A nanobody against CGI121: what makes a better predicted binder

The target is CGI121, a subunit of the EKC/KEOPS complex, from a leafhopper of the group Cicadellinae. The binder is a nanobody, a single antibody domain that reaches its target mainly through three loops, CDR1, CDR2 and CDR3. Both chains are numbered sequentially from their first residue.

Target sequence: MAVVKINLFNDKTLSCVLLTSVKNTSFLKKQLITGKLKCALVKPSLIVDLFQLHIAANKSVLANSLGKLTTKSVYTEILFNLSISKNISQSLVKFGIDDTDSDLIVLSFGDDSEVADIMMQIEGEIMDMAKLEDFTNETVVCKTYKISDSELSVSSLINLVVSKISTKDFVNY

Starting nanobody: QVQLQESGGGLVQAGGSLRLSCAASGSISSLRYETWYRQAPGKQREWVATMFSGDVALYASSVEGRFTLSRDNAKNTVYLQMNSLKPEDTAVYYCNLFQNNTRYWGQGTQVTVSS

Predicted starting complex, target first:
Amino acid sequence: MAVVKINLFNDKTLSCVLLTSVKNTSFLKKQLITGKLKCALVKPSLIVDLFQLHIAANKSVLANSLGKLTTKSVYTEILFNLSISKNISQSLVKFGIDDTDSDLIVLSFGDDSEVADIMMQIEGEIMDMAKLEDFTNETVVCKTYKISDSELSVSSLINLVVSKISTKDFVNY
Amino acid sequence: QVQLQESGGGLVQAGGSLRLSCAASGSISSLRYETWYRQAPGKQREWVATMFSGDVALYASSVEGRFTLSRDNAKNTVYLQMNSLKPEDTAVYYCNLFQNNTRYWGQGTQVTVSS
């Protein structure tokens, strides 16, 4: 399935699309900054599984419904929630795309038409989300989330990542 | 310059099928997107489906499973196979080609689905 939909709190639906060979990342970043593109564009190298995105997006929806967003939007909030850093700028730079990235995941709460319009602005190739593991850089994930070999000996990478995301507010990393 | 010509519309009974064609002529880029929109009288234009490079298509939820896009690159033509048609599918269907930040529109083809 090219578009994967994840049901979230408050009847929100997150649409997820994996793309490769993207040629216009600098343009996309400009459109995000100016508000002309309403989505999150995430580095797939830091994403182990859709569950990671599910957790980060649910935290965003919940914070938004309570009027307690830490960042400017539900989308920047997803990027912040993916990070174990409490620094907003570092989190957005780490998990958001940069000008040289050629692979990305689109995250959108929009309807089908809005998702299609976003997708048409991206000069790239849609990949089956089942191929996500081919894009994940597990070494960088472990470094980013401060996951040790001893932690990996007793739990899966995805469970450790989600645990760190879920406990961020209660622990210094 | 790009010109688009839709064809294949017509009158069909509910449950029936039609195949729409959109033939493109002119300077066609290898990186392009072919989209079908539809507009019923008095309603806003509605996105139906988009074909992306690599023959991957996205569909509006109202038509997913019933409509199928395909592409013949030799003829610069995209097809919309519409199965299990319903009266609410009645509309003028417009083909759109997007390339190099420019949208090109066809004149539209009428699809009428009787109950």
């Amino acid at each position: 399935m090219a578009v994967v939909k994840i049901n979230l709190f408050n009847d929100k639906t997150l649409s997820c699309v994996l793309l490769t060979s993207v040629k216009n990342t600098s343009f996309l970043k400009k459109q995000l900054i100016t508000g002309k593109l309403k989505c999150a564009l995430v580095k797939p190298s830091l994403i182990v599984d859709l569950f990671q995105l599910h957790i980060a997006a649910n935290k965003s929806v919940l914070a938004n419904s309570l009027g307690k967003l830490t960042t400017k939007s539900v989308y920047t909030e997803i990027l912040f929630n993916l990070s174990i850093s409490k620094n907003i700028s570092q989190s957005l730079v780490k998990f958001g795309i940069d000008d040289t990235d050629s692979d990305l995941i689109v995250l959108s709460f929009g309807d089908d038409s809005e998702v299609a319009d976003i997708m048409m602005q991206i000069e790239g190739e849609i990949m089956d989300m089942a191929k996500l593991e081919d894009f994940t850089n597990e070494t960088v994930v472990c470094k980013t989330y401060k996951i040790s070999d001893s932690e990996l000996s007793v739990s899966s990478l995805i469970n450790l990542v989600v645990s760190k995301i879920s406990t961020k507010d209660f622990v210094n990393y | 310059q790009v010109q688009l010509q839709e064809s294949g519309g017509g009158l069909v009974q509910a449950g029936g099928s039609l195949r729409l064609s959109c033939a493109a002529s002119g300077s066609i880029s290898s990186l392009r997107y072919e989209t079908w929109y539809r507009q019923a009288p008095g309603k806003q234009r509605e996105w139906v489906a988009t074909m992306f490079s690599g023959d991957v298509a996205l569909y509006a939820s109202s038509v997913e499973g019933r409509f199928t896009l395909s592409r013949d690159n030799a003829k610069n033509t995209v097809y919309l196979q519409m199965n299990s048609l319903k009266p609410e599918d009645t509309a003028v269907y417009y083909c759109n080609l997007f390339q190099n930040n420019t949208r090109y529109w066809g004149q539209g083809t009428q699809v009428t689905v009787s109950s």

Structures and outcomes alike are computed, not measured: each change in binding reflects how favorably a structure prediction model rates that variant's interface. Whether any of these designs really binds is unknown.

How does the starting design sit? In the model, it covers a target helix containing D112, A116 and M120, and the loop that follows, I122 to I126. From CDR1, binder L31 packs against target E123, while Y33 packs on M120 and hydrogen-bonds to the backbone of I122. From CDR2, F52 lies against M119, M120 and I126, T50 touches M120, V56 meets I126, and L58 meets V3 and M119. F98 in CDR3 also packs on M120. At the framework edge, W47 covers D112, S113 and A116, and S61 hydrogen-bonds to D112. The surface is mixed: greasy methionines and isoleucines, exposed backbone, and charges of both signs. This design is the first baseline.

Step one. In CDR1, what does the mutation L31->S do?

Prediction: almost nothing; the variant ranks level with the baseline, which stays as it is. L31 packs on target E123, and the smaller, polar S31 makes no steady contact. Elsewhere, binder S53 gains a hydrogen bond to the backbone of G124. That gain may offset the lost packing.

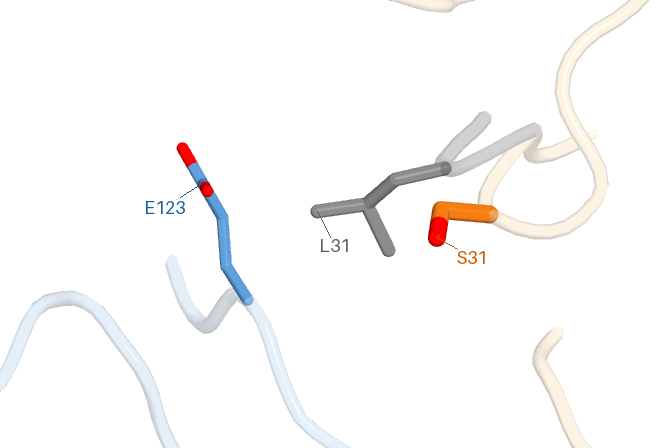
L31->S in CDR1 of the binder, with the old side chain gray, the new one orange and target residue E123 blue. Only one of the repeated predictions is pictured each time, with dashes for its possible hydrogen bonds; only those that persist from model to model count as bonds in the text.

Step two. What if Y33 in CDR1 and T102 in CDR3 change together, as Y33->N/T102->Q?

Prediction: the modelled interface improves, and this pair becomes the new baseline. Y33 packs on M120 and hydrogen-bonds to the backbone of I122; N33 still packs on M120, but now hydrogen-bonds to that residue's backbone. Residue 102 has no steady target contact before or after. A compact polar side chain plausibly suits this exposed backbone, but the mutations arrive together, so neither can claim the gain.

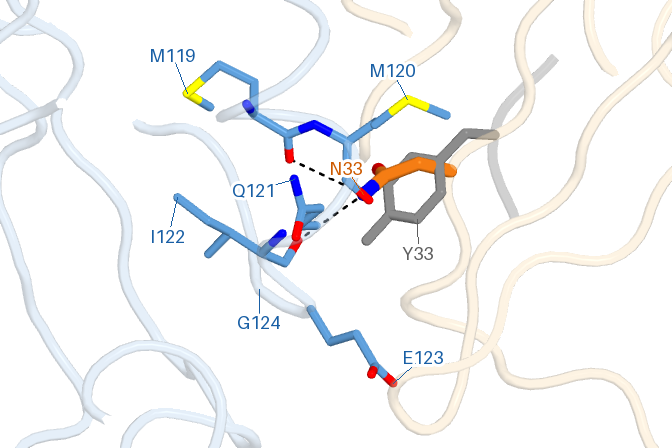
Y33->N in CDR1, shown with target residues M119, M120, Q121, I122, E123 and G124.

Step three. Near the end of CDR3, what follows from reversing a charge with R103->E?

Prediction: a better predicted binder, carried forward as the baseline. Yet R103 packs on target M120, and so does E103. The listed contacts do not explain the gain, so the lesson is only that glutamate is preferred to arginine here.

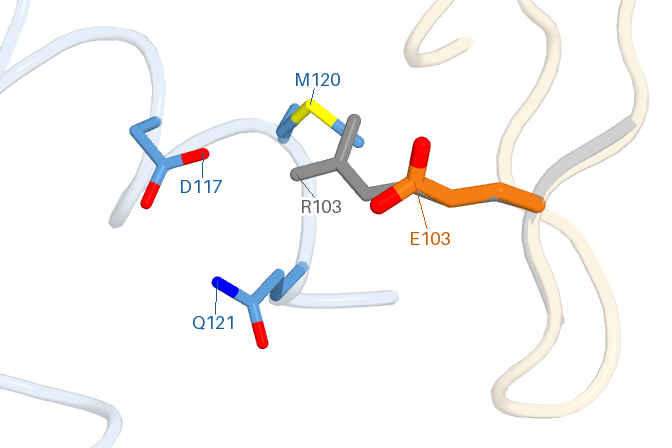
R103->E in CDR3, shown with target residues D117, M120 and Q121.

Step four. N101, also in CDR3, can become a large aromatic residue: what does N101->Y do?

Prediction: the effect is strongly negative, and the baseline is kept. N101 hydrogen-bonds to target N24, packs on F27, and uses its own backbone to hydrogen-bond to E123. Y101 keeps the bond to N24 and packs on N24, F27 and E123, but the backbone bond disappears. Binder F98 also loses its packing on F27 and Q121. The likely reason is bulk: the bigger side chain seems to disturb its neighbors.

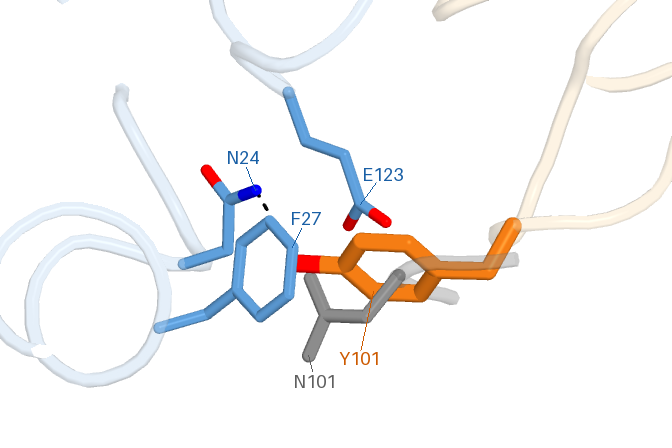
N101->Y in CDR3, shown with target residues N24, F27 and E123.

Step five. What happens with T35->I in CDR1 and F98->T in CDR3, made together?

Prediction: a far poorer predicted binder, without a placement the model trusts; the baseline stands. Before the change, T35 only grazes M120, whereas F98 packs on F27, M120, Q121 and E123. Threonine is smaller and not aromatic, so it probably cannot fill the space of F98. Still, this pair alone cannot separate the two mutations.

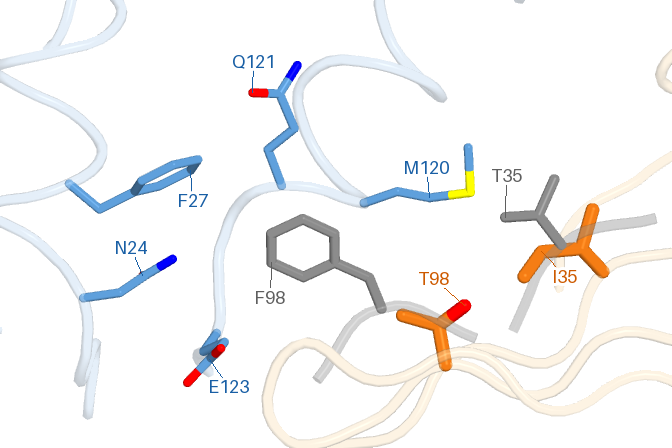
F98->T and T35->I in the binder, shown with target residues N24, F27, M120, Q121 and E123.

Step six. Could an aromatic side chain in CDR2 make up for one removed from CDR3, as in T50->F/F98->N?

Prediction: the modelled interface deteriorates badly, and the baseline does not change. F50 does gain packing on A116, M119 and M120, where T50 made only slight contact. But N98 has no steady target contact, N33 loses its hydrogen bond to the backbone of I122, and E103 no longer packs on M120. New packing at 50 evidently does not compensate, though the share of each mutation remains unknown.

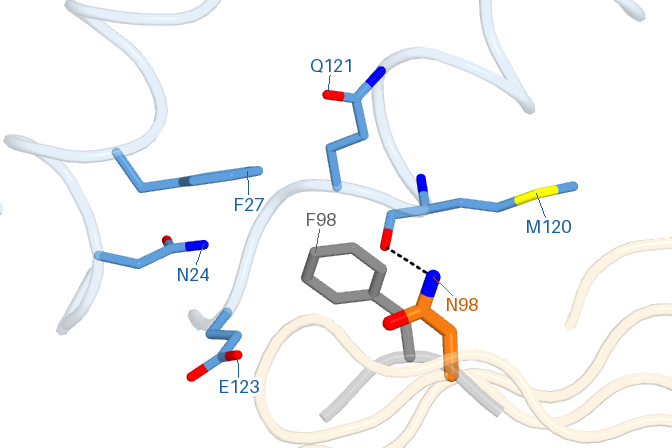
F98->N in CDR3, shown with target residues N24, F27, M120, Q121 and E123.

Step seven. In CDR2, what does one added hydroxyl do, in F52->Y?

Prediction: the effect is positive, and Y52 enters the baseline. F52 packs on M119 and I126; Y52 keeps both and adds a hydrogen bond to the backbone of A116. Binder Y37 also gains a hydrogen bond to D117. The inference is simple: tyrosine keeps the aromatic ring and adds a polar group that the target can satisfy.

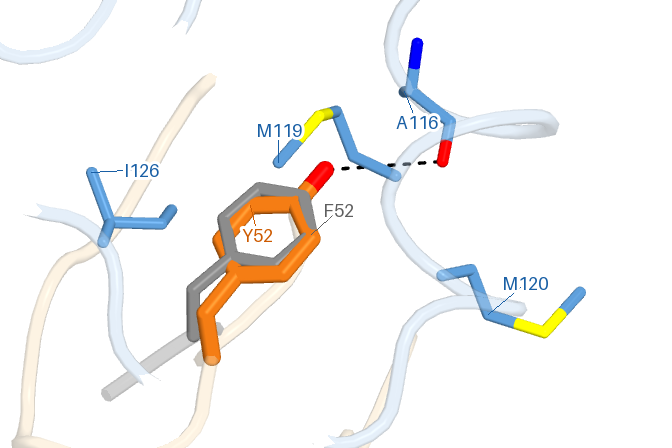
F52->Y in CDR2, shown with target residues A116, M119, M120 and I126.

Step eight. What if F98 in CDR3 changes alone, to a smaller greasy residue, F98->V?

Prediction: far worse than the baseline, which is retained; again the model finds no placement it trusts. F98 packs on F27, M120, Q121 and E123, and no reliable contacts can be read for V98. Being hydrophobic is apparently not enough; the size and aromatic ring of phenylalanine seem to matter. Here the mutation stands alone, so the loss belongs to position 98.

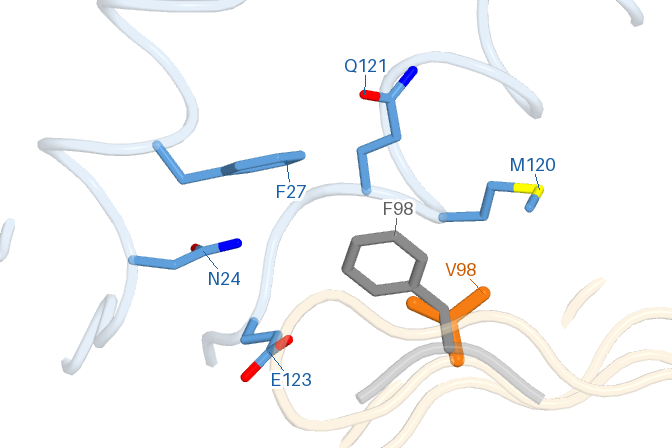
F98->V in CDR3, shown with target residues N24, F27, M120, Q121 and E123.

Step nine. T50 in CDR2 has a near twin in shape: what does T50->V do?

Prediction: a poorer predicted binder, so the baseline remains. T50 makes only a slight contact with A116, and V50 makes no steady one. Nearby, Y52 loses its hydrogen bond to the backbone of A116, while S53 gains one to E125. Valine lacks threonine's hydroxyl, and that lost polarity may unsettle this small region.

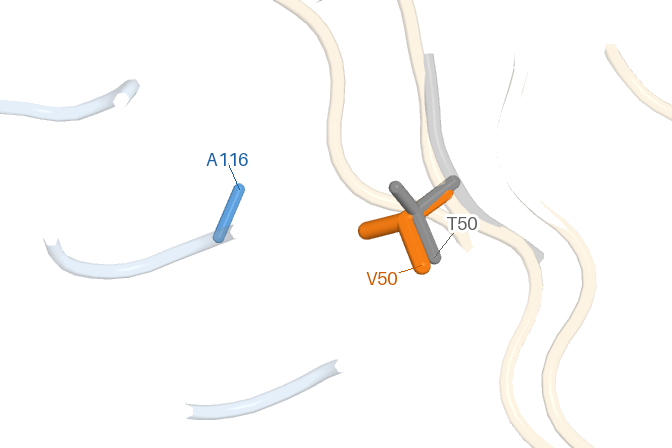
T50->V in CDR2, shown with target residue A116.

Step ten. How does the interface respond to N33->E in CDR1 with N100->L in CDR3?

Prediction: very badly, with no trustworthy placement; the baseline is unchanged. N33 hydrogen-bonds to the backbone of M120 and I122 and packs on M120. N100 hydrogen-bonds to K23 and, through its own backbone, to E123. A leucine side chain cannot hydrogen-bond to K23, which may contribute, but the pair hides how much each mutation costs.

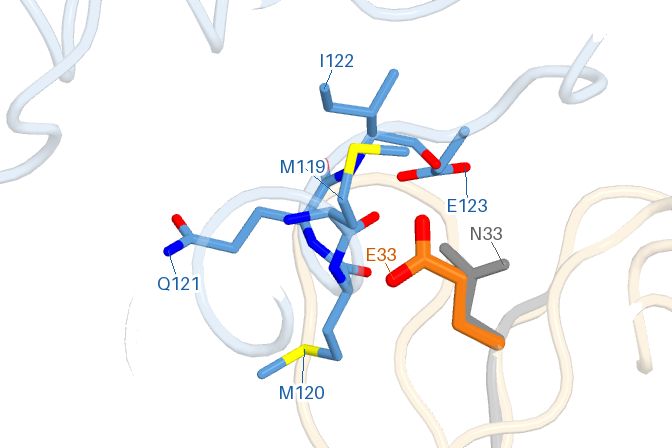
N33->E in CDR1, with the variant laid onto the earlier design's pose and target residues M119, M120, Q121, I122 and E123 shown.

Step eleven. What do two prolines do, V56->P in CDR2 and F98->P in CDR3?

Prediction: the variant ranks far below the baseline, which is kept, and the nanobody shifts on the target. P56 still packs on I126 and adds A2, but P98 has no steady target contact. R32 gains hydrogen bonds to the backbone of I122 and G124, while N33 loses its bond to I122 and Y37 its bond to D117. Losing the aromatic ring at 98 is a plausible cause, though V56->P could contribute.

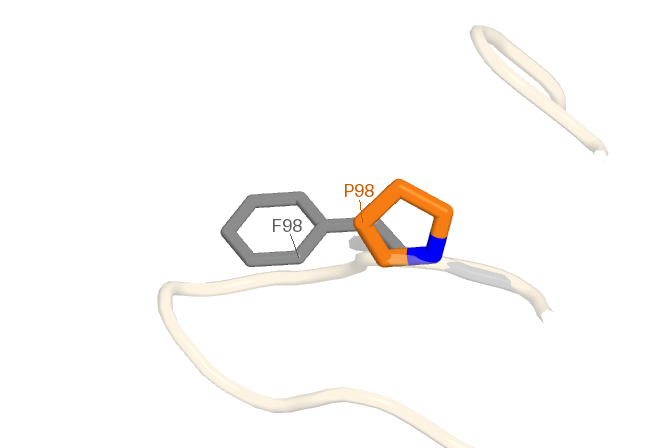
F98->P in CDR3, with the old binder laid onto the new pose and no target residue close enough to be drawn.

Step twelve. What if S53 in CDR2 loses its side chain, in S53->G?

Prediction: no real change, and the baseline stays. S53 makes slight contact with G124 and E125; G53 does the same and reaches I126 as well. L31 gains packing on E125. So little rests on this side chain that its removal probably costs little.

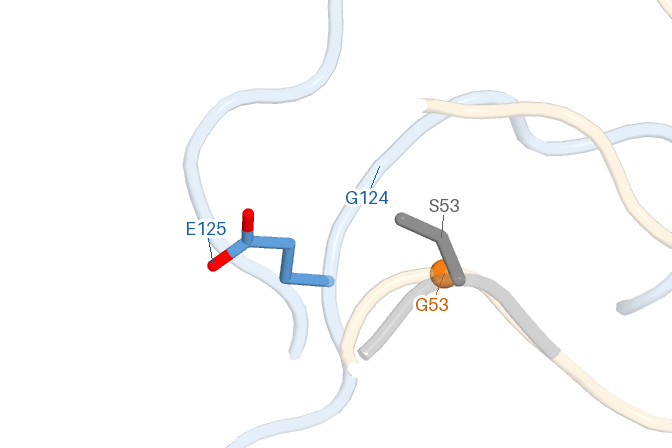
S53->G in CDR2, shown with target residues G124 and E125.

Step thirteen. If a larger residue was tried at 101, what about none at all, N101->G?

Prediction: the effect is negative, though milder than with tyrosine, and the baseline holds. G101 keeps the backbone hydrogen bond to E123 but loses the bond to N24 and the packing on F27. N100 also loses its hydrogen bond to K23. Asparagine's modest polar side chain seems to earn its place.

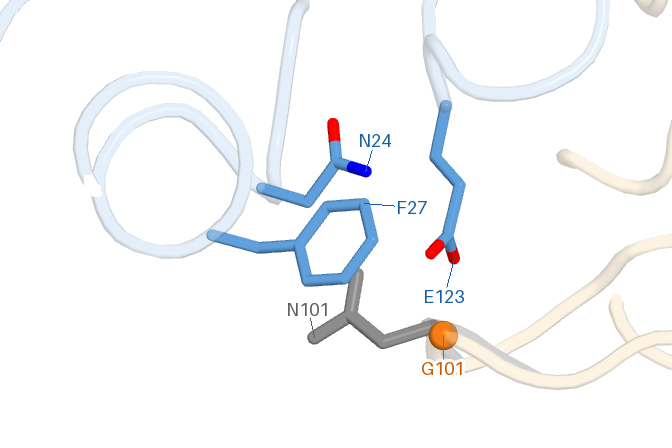
N101->G in CDR3, shown with target residues N24, F27 and E123.

Step fourteen. What follows from S29->F in CDR1 with Y52->F in CDR2?

Prediction: the modelled interface is worse, and the baseline is not replaced. S29 loses its hydrogen bond to K23, and F29 finds no steady contact. F52 still packs on M119 and I126 but lacks the bond to the backbone of A116. Both mutations remove a hydroxyl, a reasonable source of the loss, but its division is unknown.

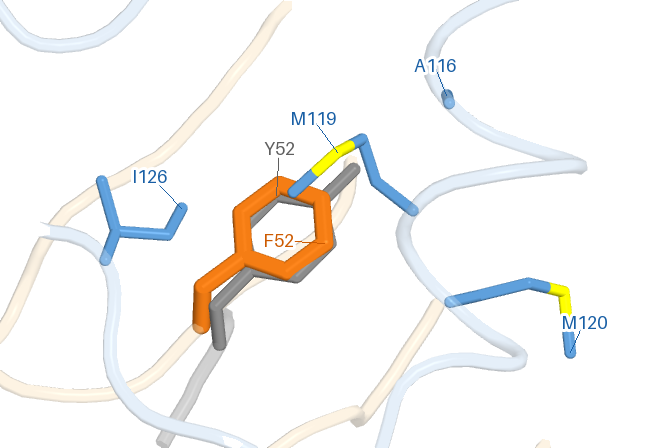
Y52->F in CDR2, shown with target residues A116, M119, M120 and I126.

Step fifteen. In CDR1, what if the greasy and polar roles are exchanged, as L31->T/N33->L?

Prediction: a far poorer predicted binder; the baseline survives. L31 packs on K23, E123 and G124, while T31 has only a hydrogen bond to K23. L33 packs on M120 and E123 but cannot replace N33's hydrogen bonds to the backbone of M120 and I122. Those unmet polar groups may explain much of the drop, though the mutations are not separated.

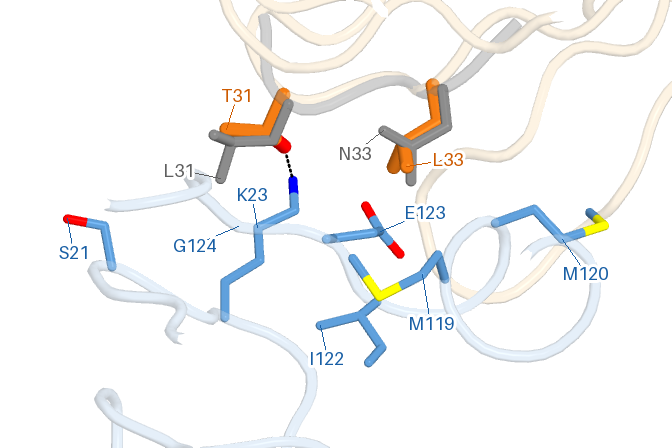
N33->L and L31->T in CDR1, shown with target residues S21, K23, M119, M120, I122, E123 and G124.

The overall best is therefore the baseline set at step seven, carrying Y33->N/T102->Q/R103->E/F52->Y. It is predicted to be a far better binder than the starting design, and its modelled placement is confident.

Best design: QVQLQESGGGLVQAGGSLRLSCAASGSISSLRNETWYRQAPGKQREWVATMYSGDVALYASSVEGRFTLSRDNAKNTVYLQMNSLKPEDTAVYYCNLFQNNQEYWGQGTQVTVSS

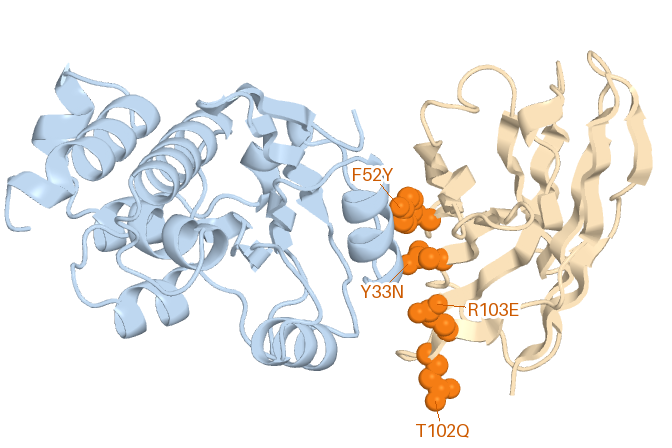
The whole final complex, with the target pale blue, the binder pale orange and the side chains that differ from the start as orange spheres.

What does this target want from a binder? The predictions favor a large aromatic residue at 98, set against F27, M120, Q121 and E123. Valine alone is far worse there, and threonine, asparagine and proline appear only in pairs that also do far worse. At 52 they favor tyrosine, whose ring covers M119 and I126 while its side chain bonds to the backbone of A116.

Around the exposed backbone of M120 and I122, asparagine at 33 looks suitable, but every test there came with a second mutation. At 101, asparagine beats both glycine and tyrosine: keep it polar and modest in size. N100 and S29 offer hydrogen bonds to K23, though their replacements were never tested alone. Keep threonine at 50 rather than valine, and glutamate at 103 rather than arginine, even if the contacts do not explain the latter.

Position 53 is tolerant. Position 31 tolerated serine in the starting design, but its role in the improved one is unsettled. W47, V56 and L58 add greasy cover in the model; W47 and L58 were never varied, and V56 only alongside a change at 98. Above all, avoid shrinking F98, crowding N101, or giving up polar groups that meet the target's backbone.